# Mutating a minibinder against a Streptomycetaceae pyridoxamine 5'-phosphate oxidase

The target, a pyridoxamine 5'-phosphate oxidase: MTASFHQTASPTEQLGRQEALALLGSVPIGRLVFSHQALPAVRPVNHVLLDDFVVIRAHHGAALLGPARDGAVVAYEADAFDVERRTGWSVVVTGAARIVTDPRLRRRYRDAVEPWVGGGMTHVVSIGLDMVTGFRIHPRPGG

The starting minibinder, 63 residues long: MTLADAKRNMKNARKSIKELKQALANPGISGENRYYATLGKNTFQMYLAMLKEKKAELEAAAS

Co-folded model of the target and the binder:
């Protein structure tokens, strides 16, 4: 697991799986990271946690869809930071991406994910919760 | 996770790691792409290590 910002003096704590997933579920947007055409791809997306998956919507033609048909491994990161208090958390879920094809499940998942970023949302992708890592930054004492 | 799932996920993780290593070997890579390729490569290497342990557990349970 890798933090994406500079941290100099605040105490950190590694998160357990249950707490990490609860935090991931508490925010509506994260960042999907995957390899596409031998380059890293990073896409902000809306998500929910359902049935032991991270569930997202992807528009027709999204770069993720080809890799998802092939069962590509992706990383999904979500975070929340309070810059003033120098506190926050970051969670990464790593697992296989799959396009949801069962019509009843697809409809339920689609309806659960609110679009935050625009565009036509025509496919539902699930990401397995195979590896869950995360950290929390606590306020500095006296600080 | 089944043994078949673990093997498939290991294959796909290795593919992604290889691709991101190729991206990092390109001297023209942007700073942003270098950052995300490094993050992705490291994350998928950790995942591959976890999958190797999971595969060994599944093989032992099947014998």
């Amino acid at each position: 697991m890798t933090a994406s910002f500079h941290q100099t003096a605040s105490p950190t704590e590694q998160l357990g799986r249950q707490e990490a997933l609860a935090l991931l579920g508490s925010v509506p947007i994260g960042r999907l990271v995957f390899s596409h055409q031998a380059l890293p791809a990073v896409r902000p997306v809306n998500h929910v946690l359902l049935d032991d998956f991270v569930v997202i919507r992807a528009h027709h033609g999204a770069a993720l869809l080809g890799p998802a048909r092939d069962g590509a491994v992706v990383a999904y990161e979500a975070d929340a930071f309070d810059v003033e208090r120098r506190t926050g958390w970051s969670v990464v879920v790593t697992g296989a991406a799959r396009i949801v094809t069962d019509p009843r499940l697809r409809r339920r998942y689609r309806d659960a994910v609110e679009p935050w970023v625009g565009g036509g949302m025509t496919h539902v992708v699930s990401i397995g919760l195979d590896m869950v890592t995360g950290f929390r930054i606590h306020p500095r004492p006296g600080g | 996770m089944t043994l078949a799932d673990a093997k498939r996920n290991m294959k796909n993780a290795r593919k992604s790691i290889k691709e991101l290593k190729q991206a990092l070997a390109n001297p023209g890579i942007s700073g942003e792409n270098r950052y995300y390729a490094t993050l992705g490569k490291n994350t998928f290497q950790m995942y591959l290590a976890m999958l190797k342990e999971k595969k060994a557990e599944l093989e032992a349970a099947a014998s």

The site consists mostly of strands. Target Val33, Pro40, Val42, Val73, Ala75, Val92, Thr94 and Met131 offer a largely nonpolar surface, accompanied by polar Ser35 and charged Arg98 and Asp130. The binder lays two helices against it. All structures and outcomes here are computed predictions, untested by experiment. Each trial mutates the reference, the best design so far, and is compared with it.

1. The binder takes p.Glu19Leu and p.Tyr47Ser. Glu19, in helix 1, hydrogen-bonds to target Ser35 and rests against Ala38. Tyr47, in helix 2, lies against target Val73, Thr94, Gly95, Asp130 and Met131 and hydrogen-bonds to Asp130. The variant ranks far lower and cannot be placed reliably. Losing the ring and the hydrogen bonds may explain this, but the mutations' effects cannot be separated.

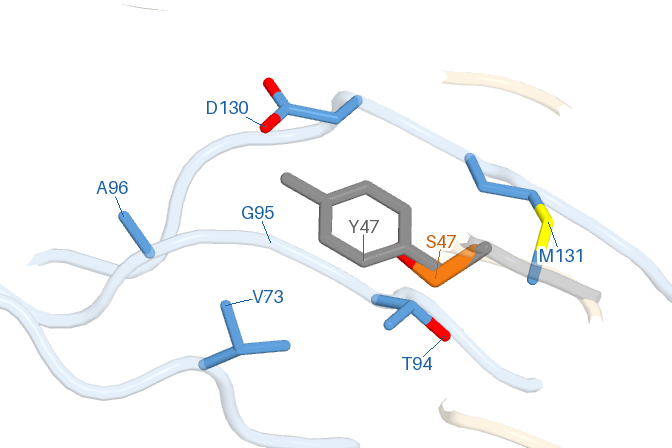
Binder p.Tyr47Ser overlaid on the reference pose, with the old side chain gray, the new one orange, and target residues including Val73, Thr94 and Asp130 blue. Each close-up shows one of several predicted models, with close polar atoms joined by dashes; a bond that most other predictions lack is treated as absent in the text.

2. In helix 2, p.Asn33Asp changes a binder residue that touches target Pro40. It is predicted to be harmless but brings no gain, so the reference stands. Aspartate keeps the contact, probably because it is so close to asparagine in size.

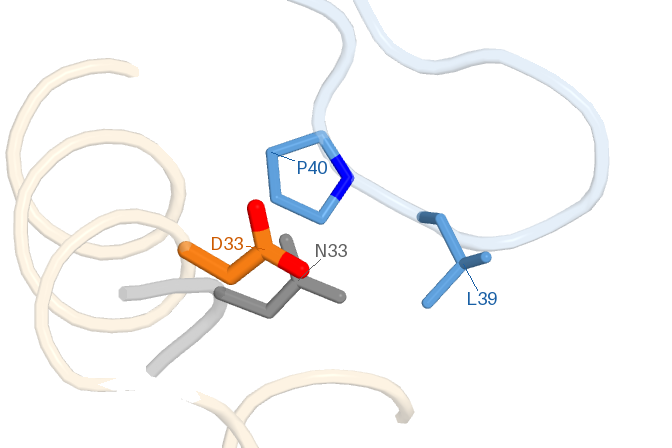
Binder p.Asn33Asp beside target Leu39 and Pro40.

3. Next, p.Leu20Phe is paired with p.Tyr47Arg. Binder Leu20, in helix 1, meets target Ser35 and Pro40, while Tyr47 covers the patch around target Thr94 and Asp130. The pair is computed to be strongly unfavorable, and no dependable pose emerges. Arginine could in principle pair with Asp130, but may be a poor substitute for an aromatic ring; the bulkier Phe20 could also contribute.

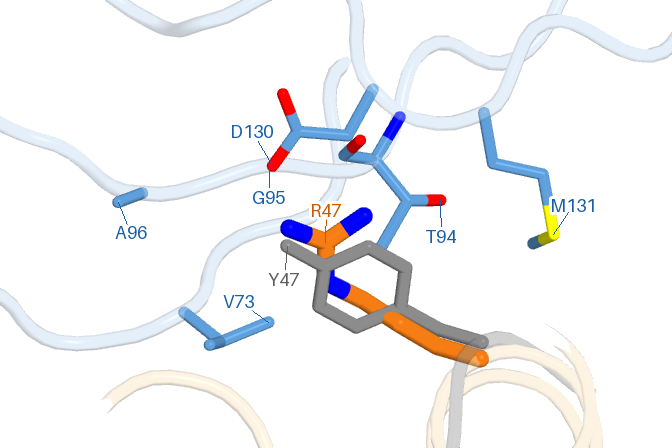
Binder p.Tyr47Arg overlaid on the reference pose, near target Thr94, Asp130 and Met131.

4. This trial combines p.Ala37Asp, at a helix 2 contact with target Pro40, and p.Tyr47Trp, at the binder's hydrogen bond to target Asp130. Together they are predicted to be very harmful, leaving the binder's placement uncertain. A charge against proline and a larger ring without the hydroxyl are both plausible causes.

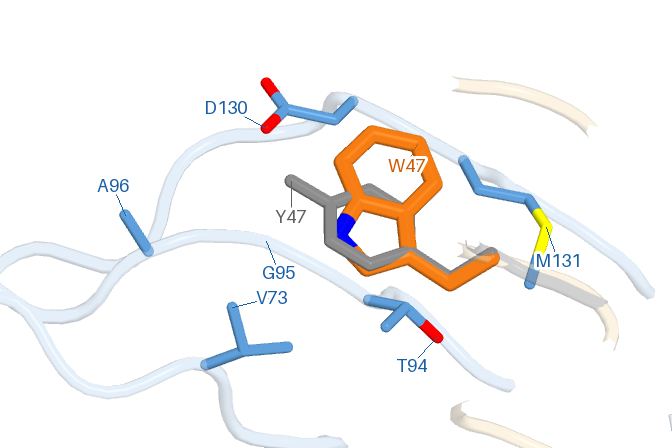
Binder p.Tyr47Trp overlaid on the reference pose, near target Val73, Gly95 and Asp130.

5. With p.Asn33Trp, a large ring replaces the binder amide beside target Pro40. The design ranks lower. Tryptophan retains Pro40 and also reaches target Ala41, so lost contacts do not explain the drop. Its bulk may fit awkwardly here.

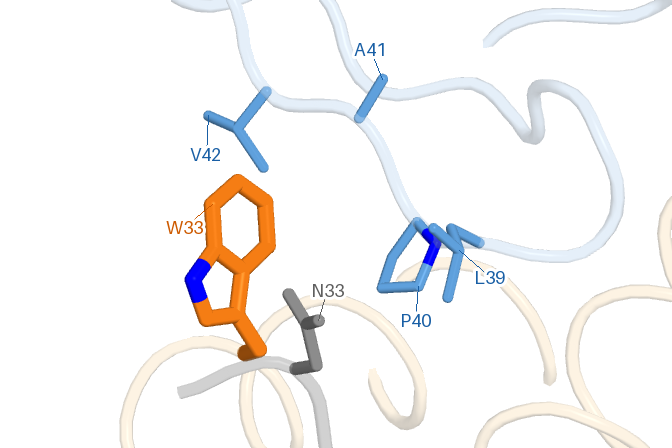
Binder p.Asn33Trp with target Leu39, Pro40, Ala41 and Val42.

6. On its own, p.Tyr47Met replaces the binder ring that spans target Val73, Thr94, Gly95, Asp130 and Met131. It is computed to be highly unfavorable and yields no trustworthy pose. Changing Tyr47 is thus enough to upset the predicted complex, suggesting that a flexible hydrophobic chain cannot replace the ring, its hydrogen bond, or both.

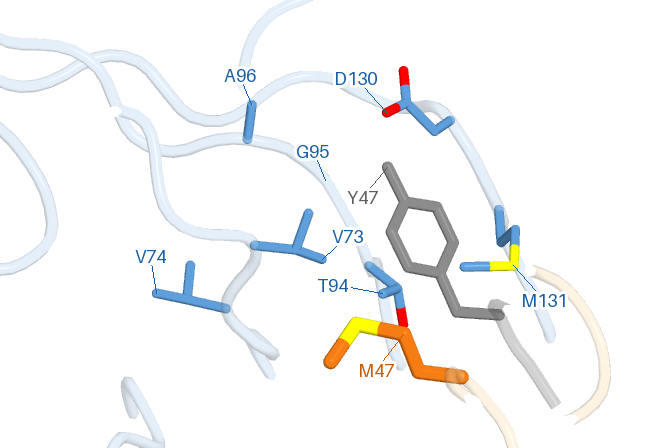
Binder p.Tyr47Met among target Val73, Thr94, Asp130 and Met131.

7. In helix 1, p.Ser16Ala removes the hydroxyl from a binder residue that grazes target Ser35 and Val73. The variant ranks higher and becomes the reference. Alanine keeps only a faint contact with Ser35, so the gain may come from its greater helix propensity, or from no longer having a hydroxyl partly shielded from water.

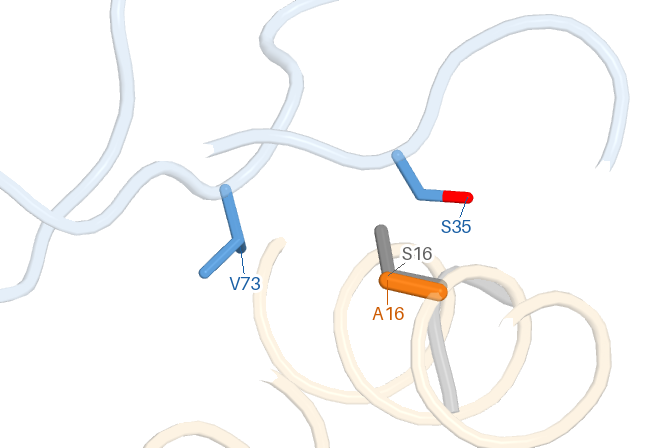
Binder p.Ser16Ala near target Ser35 and Val73.

8. Binder Asp5, in helix 1, forms a salt bridge with target Arg98, and p.Asp5Glu lengthens it by one carbon. The ranking hardly moves, and Asp5 stays. Glutamate only brushes Arg98, which suggests that the salt bridge contributes little.

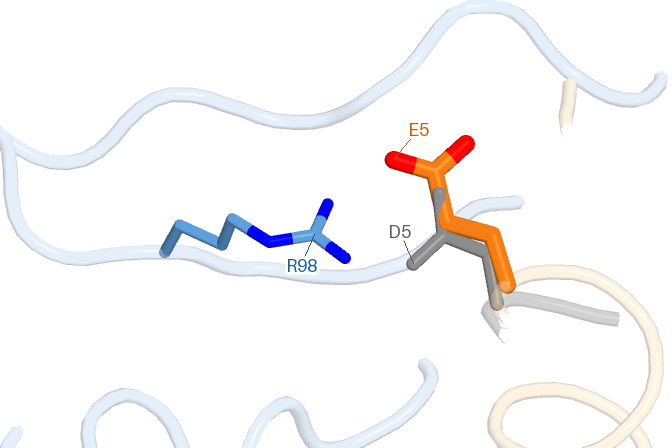
Binder p.Asp5Glu and target Arg98.

9. The mutation p.Met46Trp enlarges a helix 2 residue lying against target Met131. It is predicted to be harmful. Tryptophan keeps that contact and adds target Thr133, leaving no obvious cause in the contacts. A rigid ring may adapt less well here than methionine.

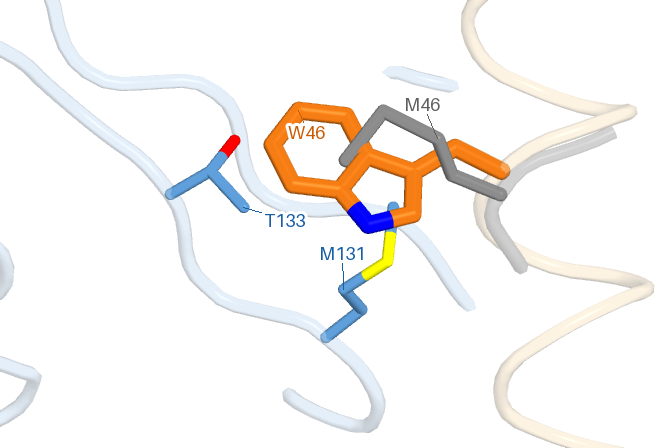
Binder p.Met46Trp with target Met131 and Thr133.

10. A charge reversal, p.Glu32Arg, alters a helix 2 position with no consistent target contact. It is computed to be neutral and is not kept. Arginine just reaches target Val42, whose nonpolar side chain presumably offers its charge nothing.

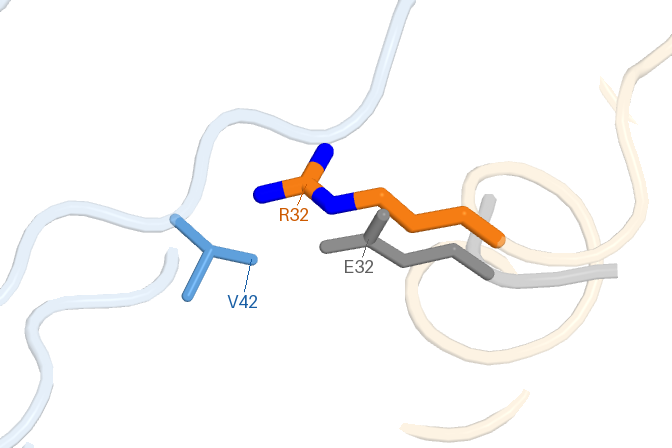
Binder p.Glu32Arg near target Val42.

11. The binder receives p.Leu39Trp and p.Ala62Leu, both at helix 2 positions lacking a lasting contact with the target. The pair is predicted to be very helpful, and both enter the reference. Trp39 now lies against target Val33, Ala75 and Val92, and binder Met50 gains a contact with target Met131. Leu62 remains off the interface. The large ring covering a hydrophobic patch is the likelier cause, although neither mutation is tested alone.

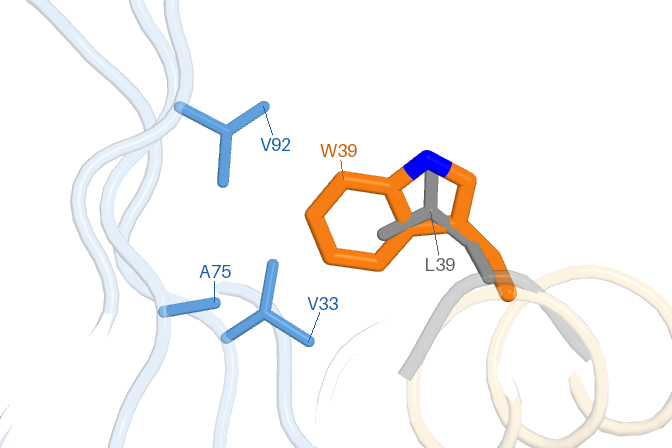
Binder p.Leu39Trp with target Val33, Ala75 and Val92.

12. In helix 1, p.Asn9Ile accompanies p.Glu19Phe. Binder Asn9 skims target Val73, Ala96 and Asp130, while Glu19 hydrogen-bonds to target Ser35 and touches Ala38. This design ranks far lower, with no well-defined pose. Phenylalanine cannot supply that hydrogen bond, which may matter, but isoleucine could also be responsible.

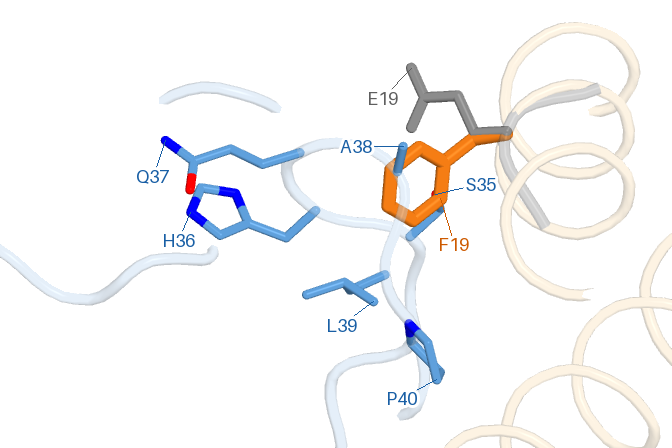
Binder p.Glu19Phe overlaid on the reference pose, beside target Ser35 through Pro40.

13. Binder Phe44, in helix 2, sits on target Val73, Val74, Ala75 and Thr94, and p.Phe44Tyr gives it a hydroxyl. The effect is computed to be strongly unfavorable. Tyrosine gains a hydrogen bond to the backbone of target Val33 but loses Ala75, and binder Leu20 loses target Ser35. Accommodating the hydroxyl seems to disturb the packing by more than the new bond repays.

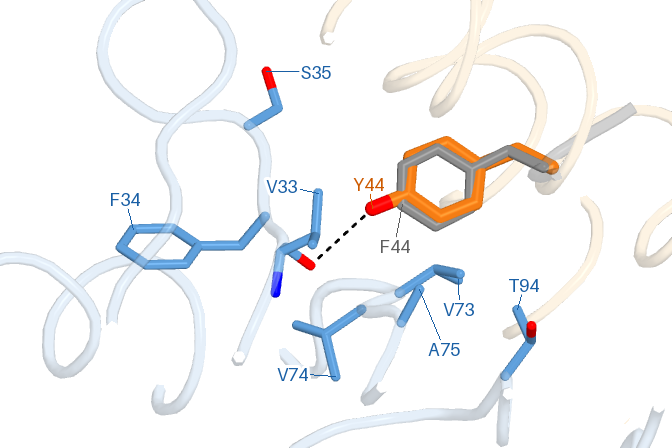
Binder p.Phe44Tyr among target Val33, Ser35, Val73, Ala75 and Thr94.

14. The mutation p.Asp5Glu returns, now in a reference where binder Asp5 only grazes target Arg98. It is predicted to be harmless, without benefit, and is dropped. Glutamate makes no persistent target contact, again suggesting that this acid matters little to the interface.

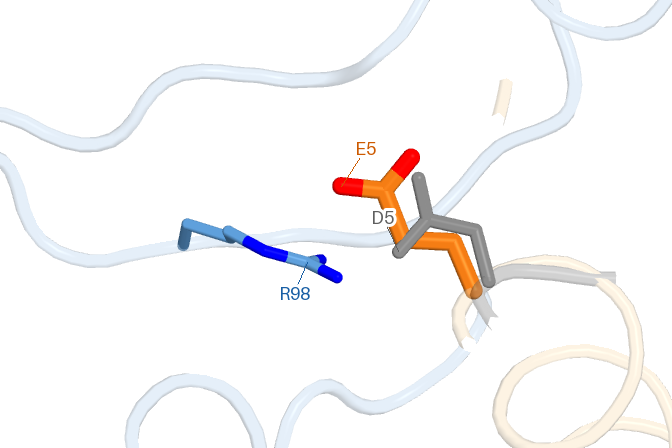
Binder p.Asp5Glu shown with target Arg98.

15. Together, p.Asn33Ile and p.Ala37Met change helix 2 residues that both touch target Pro40. The combination is predicted to be very harmful. Met37 keeps its contact, but Ile33 scarcely reaches the proline and binder Leu20 loses it. The longer methionine may prop the binder away, though its share of the effect is unknown.

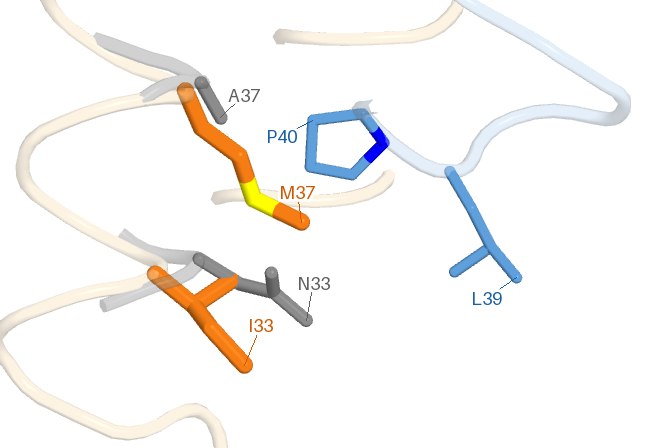
Binder p.Asn33Ile and p.Ala37Met beside target Leu39 and Pro40.

16. Alone, p.Ala37Ile replaces the binder methyl group against target Pro40 with a branched side chain. The variant ranks far lower. Isoleucine still touches Pro40, but binder Asn33 and Tyr36 no longer do. Alanine's small size probably lets its neighbors close around the proline, which also fits the aspartate and methionine variants.

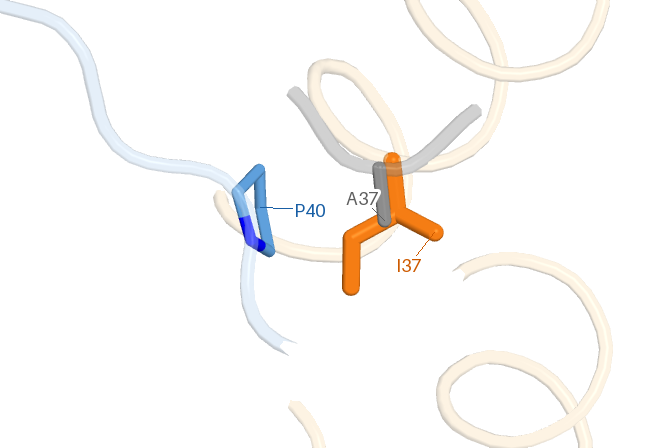
Binder p.Ala37Ile against target Pro40.

The best design is the reference from trial 11: MTLADAKRNMKNARKAIKELKQALANPGISGENRYYATWGKNTFQMYLAMLKEKKAELEAALS

It carries p.Ser16Ala, p.Leu39Trp and p.Ala62Leu, ranks far higher than the start, and has a confidently predicted interface.

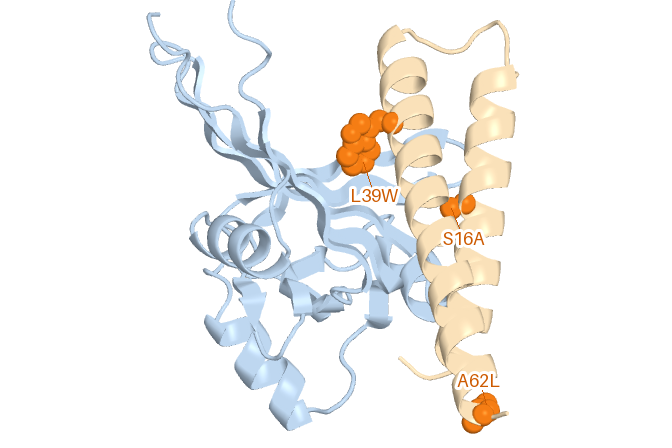
The final complex, with the target pale blue, the binder pale orange, and the side chains that differ from the start as orange spheres.

The predictions favor a binder that lays aromatic side chains from helix 2 across the target's strands. Binder position 47 suits tyrosine, with its ring by target Thr94 and Gly95 and a hydrogen bond to Asp130; every variant lacking it ranks far lower. Position 44 prefers phenylalanine to tyrosine over target Val73 and Ala75. Tryptophan at binder position 39 extends the cover to target Val33 and Val92, though its benefit is seen only alongside Leu62.

Around target Pro40, the predictions favor a close fit, with a small binder Ala37 among Leu20, Tyr36 and either asparagine or aspartate at position 33. Elsewhere on the binder, alanine is preferred to serine at 16, and methionine to tryptophan at 46. Glu19 and its hydrogen bond to target Ser35 seem worth retaining, although that evidence comes only from paired mutations. The changes at peripheral binder positions 5 and 32 make little difference.

The predictions argue against adding bulk where the binder already meets the target, as at positions 33, 37 and 46, and against trading nonpolar packing for a hydrogen bond. A larger side chain looks most promising where it can reach uncovered hydrophobic surface without displacing its neighbors.